# Design review of a minibinder against a Burkholderia ABM domain

The target is an ABM domain-containing protein from the Burkholderia cepacia complex: MMYMPIIVVASITLQPGSRESAEAALRKAVARSRKEPGCDQYQLHEDTEQPDRLVMIERWRDEAALQDHLEGPVFRELSETLEGHITLDVMKLSLLA

The starting binder has 90 residues: SDEEKVFKNVMRMLKKYKKDETVEIKDKKGKIIEIEVISKGDFVYLIVKTGGFRLRLVLDKEELAKYINTPEFEADIRDFVKMFFSLFLR

The predicted pose of the binder on its target:
């Protein structure tokens, strides 16, 4: 049975004054996450209409790969660095068609 | 466990999705976890949040009605709840 890919869309709202440090941490996490097993996509975007909003779009091979990322050192380090500097709205999606 | 409490509330709320509901739960550290289930149009929105962090799942009502009582759906909800705790409440 084939595993279904998991898509994660994380909307990241930056607190005032946090752009430089948050973007640096996010760019580091992008480079490191792309090397993790089961990471098919991990891309940071900026909202062209809201300068304080960034969007991470992720694709994970399966639920296990996503969970391994969430429990791993890359995400832990990113989360600790961003604490207090952002708010976060995450969508977990599965492909319908 | 806090994760199990959230899971049980989510399942109960999804089974009664026709009525919008919000529930608050305190975790062991006193943090407030808010669970919302909102029915709008053809979709049910499951939202779990703490502080300025939220995780959302959008469910098609027709698919929800088909799968709500299956072990596969239960597993999907357990994975969603596990993700919430992994993201925000480590």
């Amino acid at each position: 049975m084939m595993y279904m890919p998991i898509i994660v869309v994380a909307s990241i709202t930056l607190q005032p004054g946090s752009r430089e440090s948050a973007e640096a941490a996010l760019r580091k996490a992008v480079a490191r996450s792309r090397k993790e097993p089961g990471c098919d996509q991990y891309q940071l975007h900026e909202d062209t209409e809201q300068p304080d909003r960034l969007v991470m779009i992720e694709r994970w091979r399966d639920e296990a790969a996503l969970q391994d990322h969430l429990e791993g050192p890359v995400f832990r380090e990113l989360s600790e660095t961003l604490e207090g500097h952002i708010t976060l709205d995450v969508m977990k999606l599965s492909l319908l068609a | 466990s806090d994760e199990e409490k959230v899971f049980k509330n989510v399942m109960r709320m999804l089974k009664k999705y026709k009525k919008d509901e919000t529930v608050e739960i305190k975790d062991k550290k006193g943090k407030i976890i808010e669970i919302e289930v909102i029915s709008k149009g053809d979709f049910v929105y499951l939202i779990v949040k703490t502080g300025g962090f939220r995780l959302r799942l959008v469910l098609d009502k027709e698919e929800l009605a088909k799968y709500i009582n299956t072990p596969e759906f239960e597993a999907d909800i357990r994975d969603f709840v596990k993700m919430f705790f992994s993201l925000f409440l480590r």

The site combines a target strand, Ile86 to Lys92, with nearby Val8 and a helical surface running from Glu63 to Ser79. The binder's fourth strand pairs with the target strand through backbone hydrogen bonds, while its third helix lies against the helical surface. All structures here are modelled, and every statement about binding is a prediction drawn from those models rather than a measurement. Each mutant is compared with its parent, the best design so far.

1. Binder aspartate 79 to isoleucine replaces a third-helix residue that rests against target Glu63, a like charge. Predicted affinity is much lower, and the mutation is dropped. The mutant has no reliable bound model, so the cause is unclear, but any relief of repulsion seems to be outweighed.

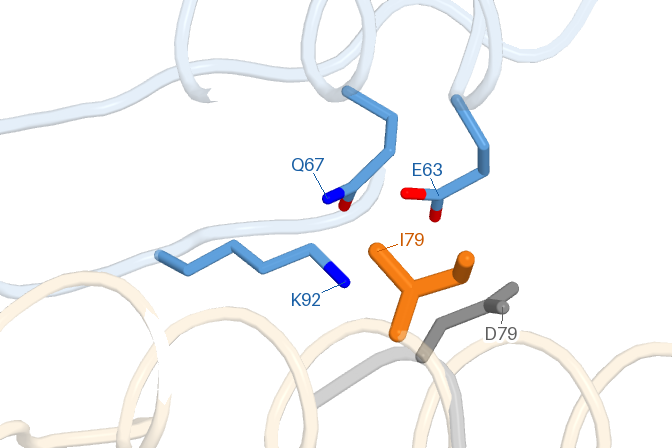
Aspartate 79 to isoleucine, with the old side chain gray, the new one orange, and target Glu63, Gln67 and Lys92 blue. Each close-up shows one of several predicted models, with close polar atoms joined by dashes; the text counts only contacts that most of the models share.

2. Arginine 90 to tyrosine changes the binder's last residue, which hydrogen-bonds to the backbone of target Leu70 and lies near target Arg76. Predicted affinity is about the same, so the parent stays. The tyrosine makes no lasting contact; losing a hydrogen bond and losing a repulsion may cancel out.

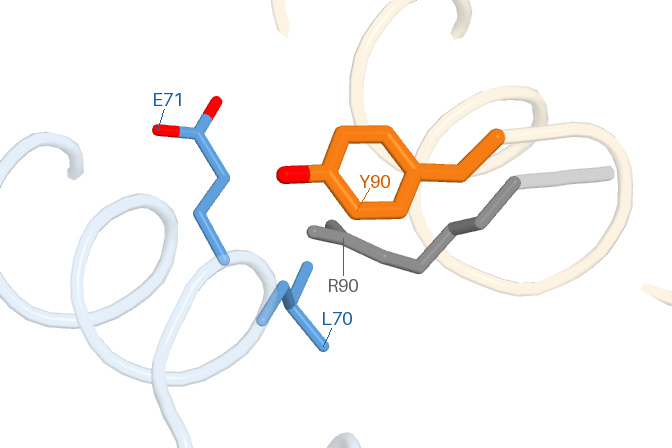
Arginine 90 to tyrosine, beside target Leu70 and Glu71.

3. Methionine 83 to tyrosine alters a helix residue nestled among target Val8, Leu66, Leu70 and Lys92. The mutant has lower predicted affinity and is set aside. It cannot be placed confidently, perhaps because a rigid ring with a polar tip fits this largely nonpolar pocket less well than flexible methionine.

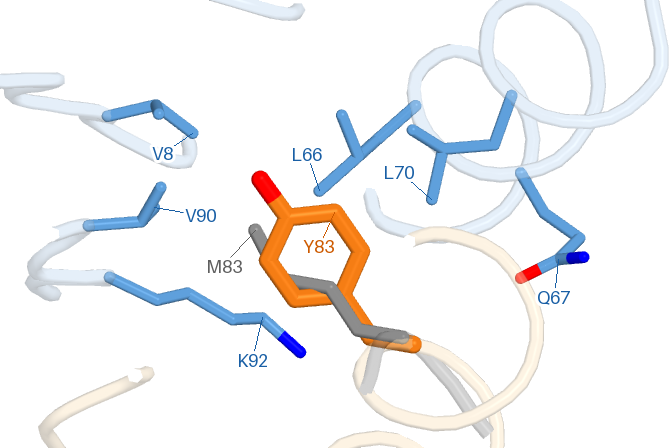
Methionine 83 to tyrosine, among target Val8, Leu66, Leu70 and Lys92.

4. This mutant combines arginine 56 to lysine, phenylalanine 80 to leucine, lysine 82 to glutamate and leucine 87 to phenylalanine. Binder Arg56 forms a salt bridge with target Asp89, Phe80 grazes target Lys92, Lys82 meets target Gln67, and Leu87 sits against target Leu70, Phe75 and Val90. Predicted affinity is far lower, and the parent is kept. No dependable complex emerges, and this mutant alone cannot separate the four effects.

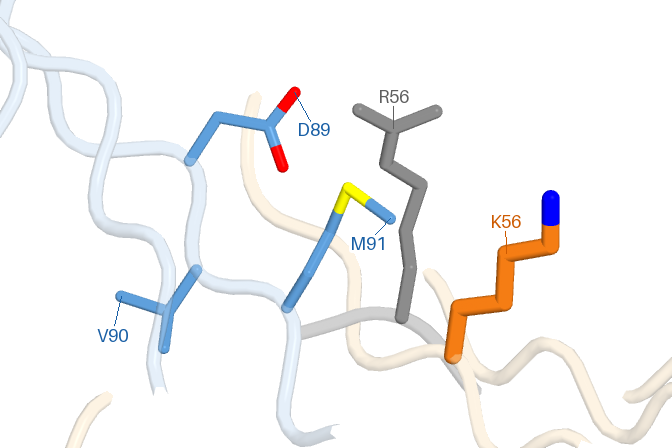
Arginine 56 to lysine, with target Asp89, Val90 and Met91.

5. Arginine 56 to lysine now comes alone. Besides its salt bridge, the arginine lies against target Met91 and makes backbone hydrogen bonds with target Val90 and Lys92. Predicted affinity is lower, so arginine stays. The binding mode is uncertain, but since charge is preserved, arginine's reach and broad guanidinium group probably matter. The larger loss in mutant 4 suggests that its other mutations together added harm.

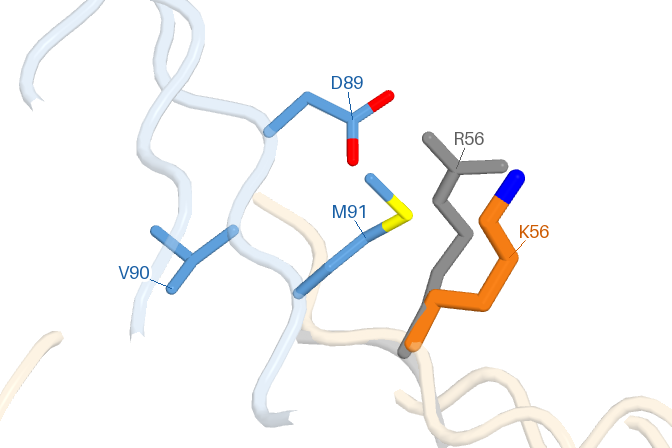
Arginine 56 to lysine alone, with target Asp89, Val90 and Met91.

6. Serine 86 to leucine replaces a small helix residue that hydrogen-bonds to target Gln67 and touches target Leu70. Predicted affinity is much higher, and this mutant becomes the parent. The leucine lies against target Leu70 and Glu71, and binder Lys82 gains a salt bridge with that glutamate. Fuller nonpolar packing and the new charge pair probably outweigh the lost hydrogen bond.

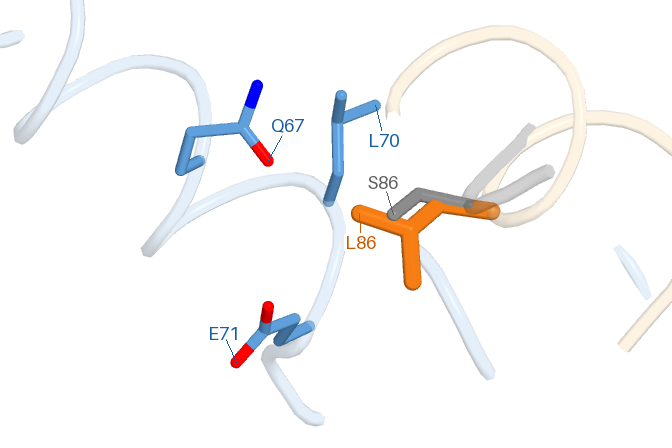
Serine 86 to leucine, beside target Gln67, Leu70 and Glu71.

7. Phenylalanine 80 to leucine, leucine 86 to arginine, phenylalanine 88 to tyrosine and arginine 90 to valine come together. Binder Phe80 skims target Lys92, Leu86 covers target Leu70 and Glu71, Phe88 touches target Leu88, and Arg90 bonds to the target backbone. The result is far lower predicted affinity, and none is kept. With no trustworthy bound model, one can only suspect the polar groups introduced at nonpolar contacts, positions 86 and 88.

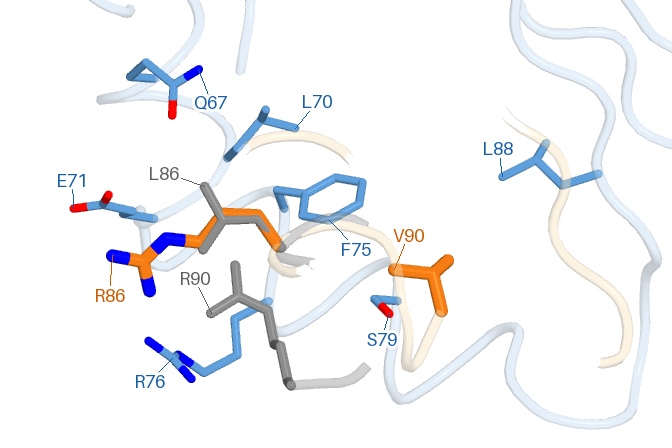
Arginine 90 to valine and leucine 86 to arginine, laid onto the parent's pose near target Gln67, Leu70, Glu71 and Arg76.

8. The mutations are phenylalanine 53 to glutamate, leucine 55 to valine, arginine 56 to valine and leucine 86 to alanine. Binder Phe53 contacts target Thr87 and Leu88, Leu55 meets target Val90, Arg56 pairs with target Asp89, and Leu86 covers target Leu70. Predicted affinity is much lower, leaving the parent in place. The complex is poorly defined, plausibly because strand and helix both lose nonpolar bulk while a salt bridge is removed.

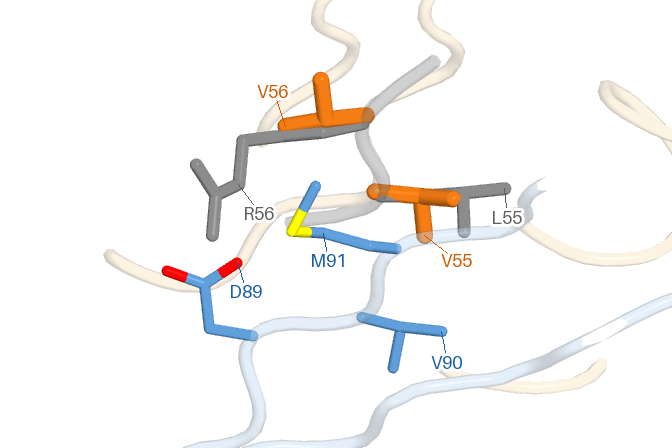
Arginine 56 to valine and leucine 55 to valine, opposite target Asp89, Val90 and Met91.

9. This mutant carries phenylalanine 53 to valine, arginine 54 to alanine, leucine 57 to alanine and glutamate 63 to tyrosine. In the parent, Phe53 touches target Thr87 and Leu88, Arg54 forms a salt bridge with target Asp89, and Leu57 meets target Lys92. The binder's own Glu63 has no stable contact. Predicted affinity is lower, and the set is dropped. Ala54 keeps its backbone hydrogen bonds but loses target Asp89, Val53 retains only target Leu88, Ala57 hardly reaches the target, and Tyr63 gains no contact. Binder Gly52 also loses its backbone bond to target Leu88, suggesting that the strand pairing loosens.

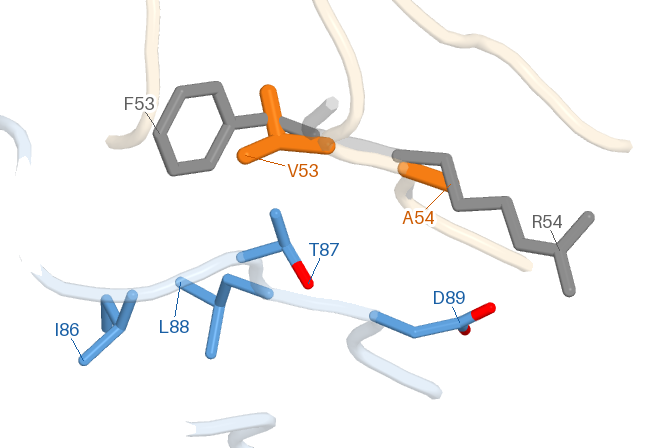
Arginine 54 to alanine and phenylalanine 53 to valine, along target Ile86, Thr87, Leu88 and Asp89.

10. Leucine 87 to methionine changes the helix residue facing target Leu70, Phe75 and Val90. Predicted affinity is higher, and the mutation is carried forward. Methionine touches the same residues, so new partners do not explain the gain; its longer, unbranched chain may settle among them more easily.

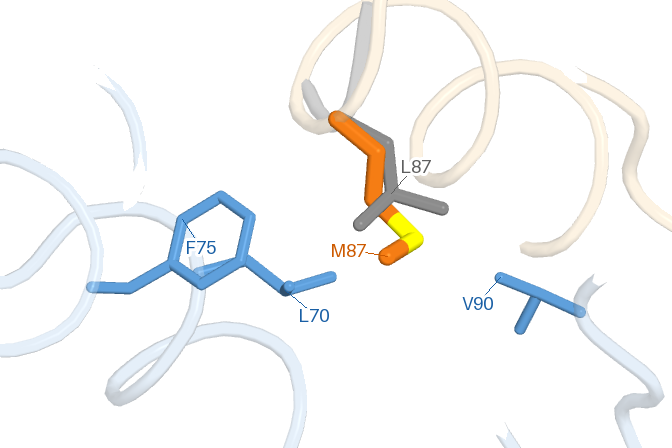
Leucine 87 to methionine, among target Leu70, Phe75 and Val90.

11. Isoleucine 47 to threonine affects a third-strand residue with no persistent target contact. Predicted affinity is essentially unchanged, and the parent stays. Threonine does not engage the target either, and its similar branching probably suits the strand.

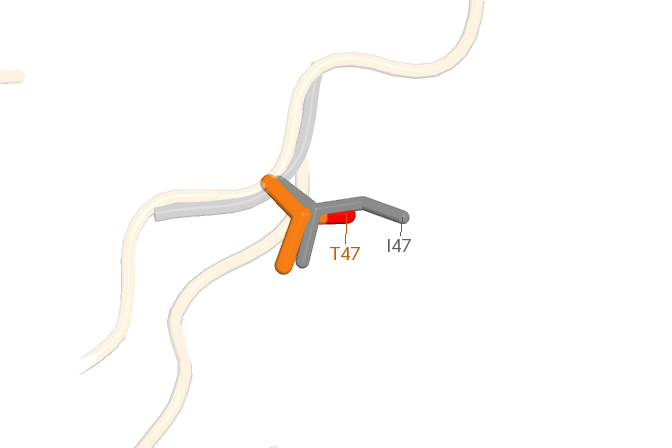
Isoleucine 47 to threonine, with no target residue close enough to draw.

12. Methionine 13 to leucine, aspartate 27 to serine, isoleucine 47 to threonine and leucine 57 to glutamine are combined. Of the old residues, only Leu57 steadily touches the target, at Lys92. This mutant has higher predicted affinity and becomes the parent, with all four mutations. Gln57 only brushes that lysine and the others gain no contact, so the interface does not explain the improvement. An effect on the binder's own fold is possible, but no single mutation can be credited.

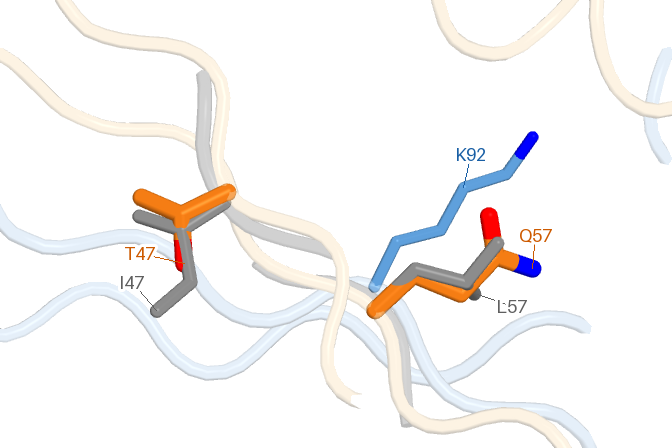
Leucine 57 to glutamine and isoleucine 47 to threonine, with target Lys92.

13. Asparagine 69 to aspartate adds a charge at a binder loop position that does not engage the target. Predicted affinity holds about level, and the mutation is not kept. The aspartate also finds no target partner, which likely explains the result.

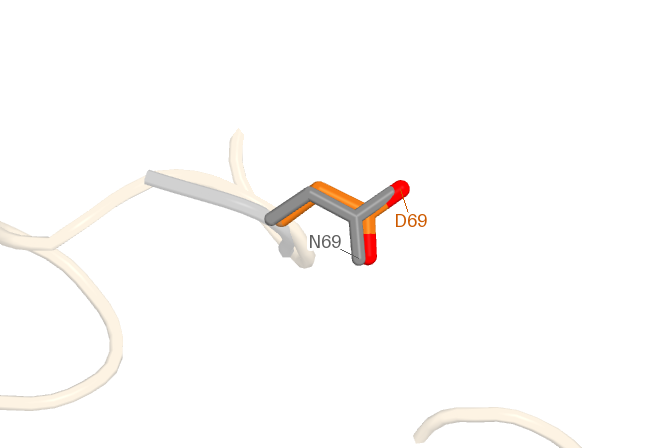
Asparagine 69 to aspartate, with no target residue in range.

14. Aspartate 20 to asparagine removes a charge from another binder loop outside the interface. With predicted affinity much the same, the parent remains. The asparagine stays clear of the target too, so this charge appears unimportant.

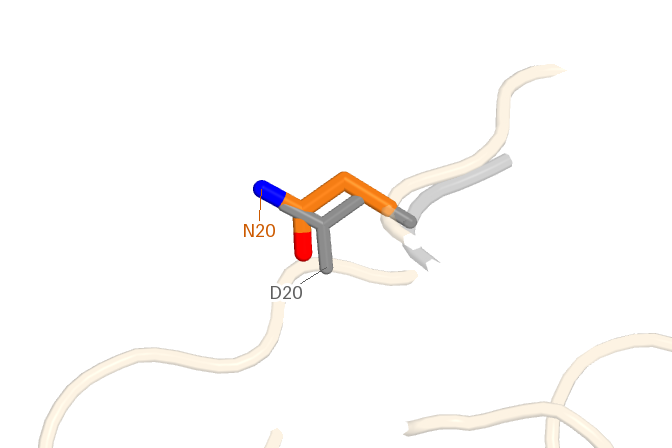
Aspartate 20 to asparagine, with no target residue nearby.

15. Alanine 75 to glutamine lengthens a third-helix residue that has no regular target contact. There is no clear change in predicted affinity, and alanine stays. Even the longer side chain seems unable to find a partner on the target.

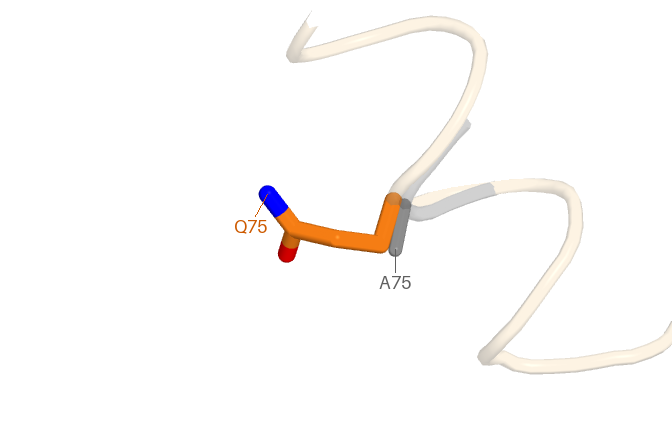
Alanine 75 to glutamine, with no target residue near enough to show.

16. Glutamate 74 to lysine reverses the charge of the neighbouring binder residue, also off the interface. Predicted affinity is similar, so the parent is retained. The lysine forms no stable contact and is probably too distant for its charge to matter.

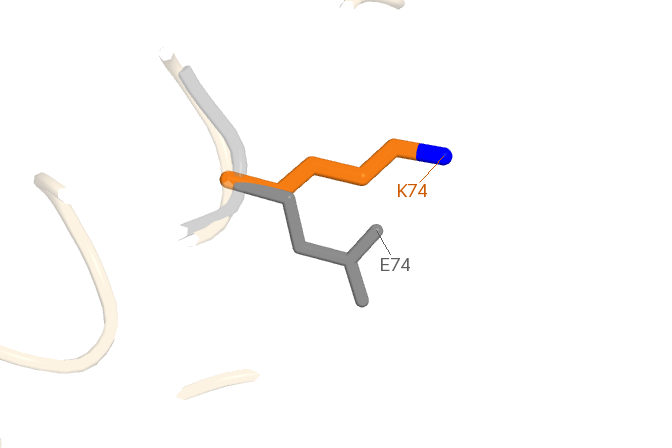
Glutamate 74 to lysine, with no target residue in view.

17. The mutations are phenylalanine 53 to tyrosine, lysine 82 to histidine, methionine 83 to phenylalanine and leucine 86 to phenylalanine. Binder Phe53 lies on target Thr87 and Leu88, Lys82 pairs with target Glu71, Met83 fills the pocket by target Val8, and Leu86 covers target Leu70. Predicted affinity is far lower, and all are discarded. No convincing bound arrangement is found. Three new rings may crowd the helix face, in keeping with mutant 3, and histidine is unlikely to preserve the salt bridge.

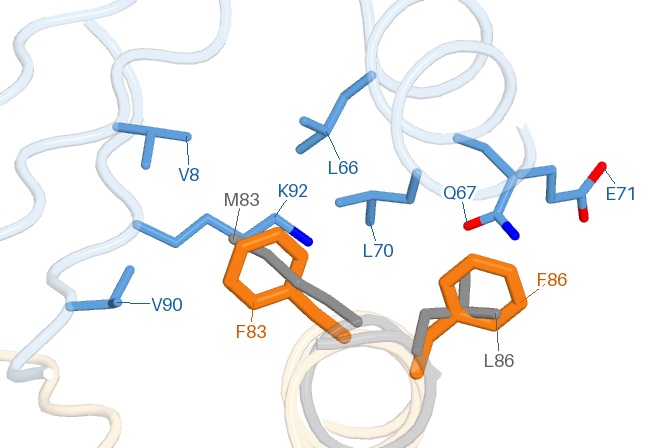
Methionine 83 to phenylalanine and leucine 86 to phenylalanine, near target Val8, Leu66, Leu70 and Glu71.

18. Valine 58 to alanine trims a fourth-strand residue in glancing contact with target Met91. Predicted affinity is about equal, and the parent stands. Alanine loses the contact, which apparently contributes little.

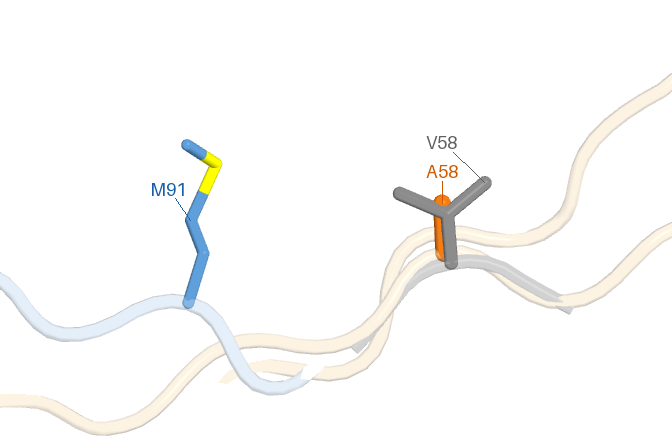
Valine 58 to alanine, beside target Met91.

The best design is mutant 12, with a confidently modelled interface and much higher predicted affinity than the start: SDEEKVFKNVMRLLKKYKKDETVEIKSKKGKIIEIEVISKGDFVYLTVKTGGFRLRQVLDKEELAKYINTPEFEADIRDFVKMFFLMFLR

It differs from the starting binder at Leu13, Ser27, Thr47, Gln57, Leu86 and Met87.

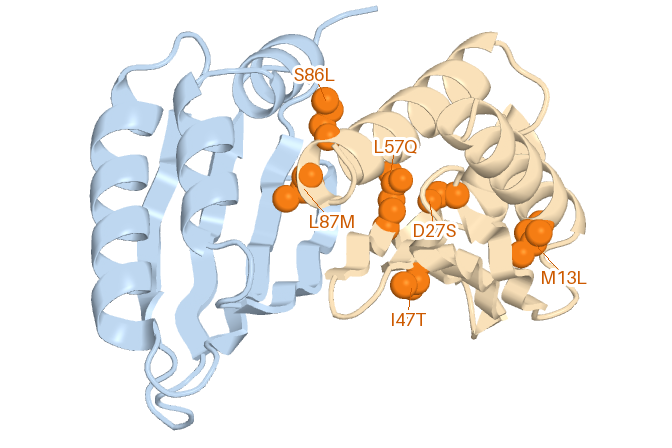
The final complex, with the target pale blue, the binder pale orange and side chains that differ from the start as orange spheres.

The predictions favor a binder that pairs a strand with the backbone of target Leu88, Val90 and Lys92, here through binder Gly52, Arg54 and Arg56. Position 56 prefers arginine to lysine opposite target Asp89. Nonpolar Phe53 and Leu55 and charged Arg54 look worth keeping, although they are changed only in combinations.

On the helix, the predictions favor nonpolar, nonaromatic side chains around target Leu70: methionine at binder positions 83 and 87 and leucine at 86, with Lys82 pairing with target Glu71. They argue against tyrosine at 83 and isoleucine in place of Asp79 and, less certainly, against several new rings on this face or shorter side chains across positions 53 to 56. Single mutations away from the interface leave predicted affinity about where it is.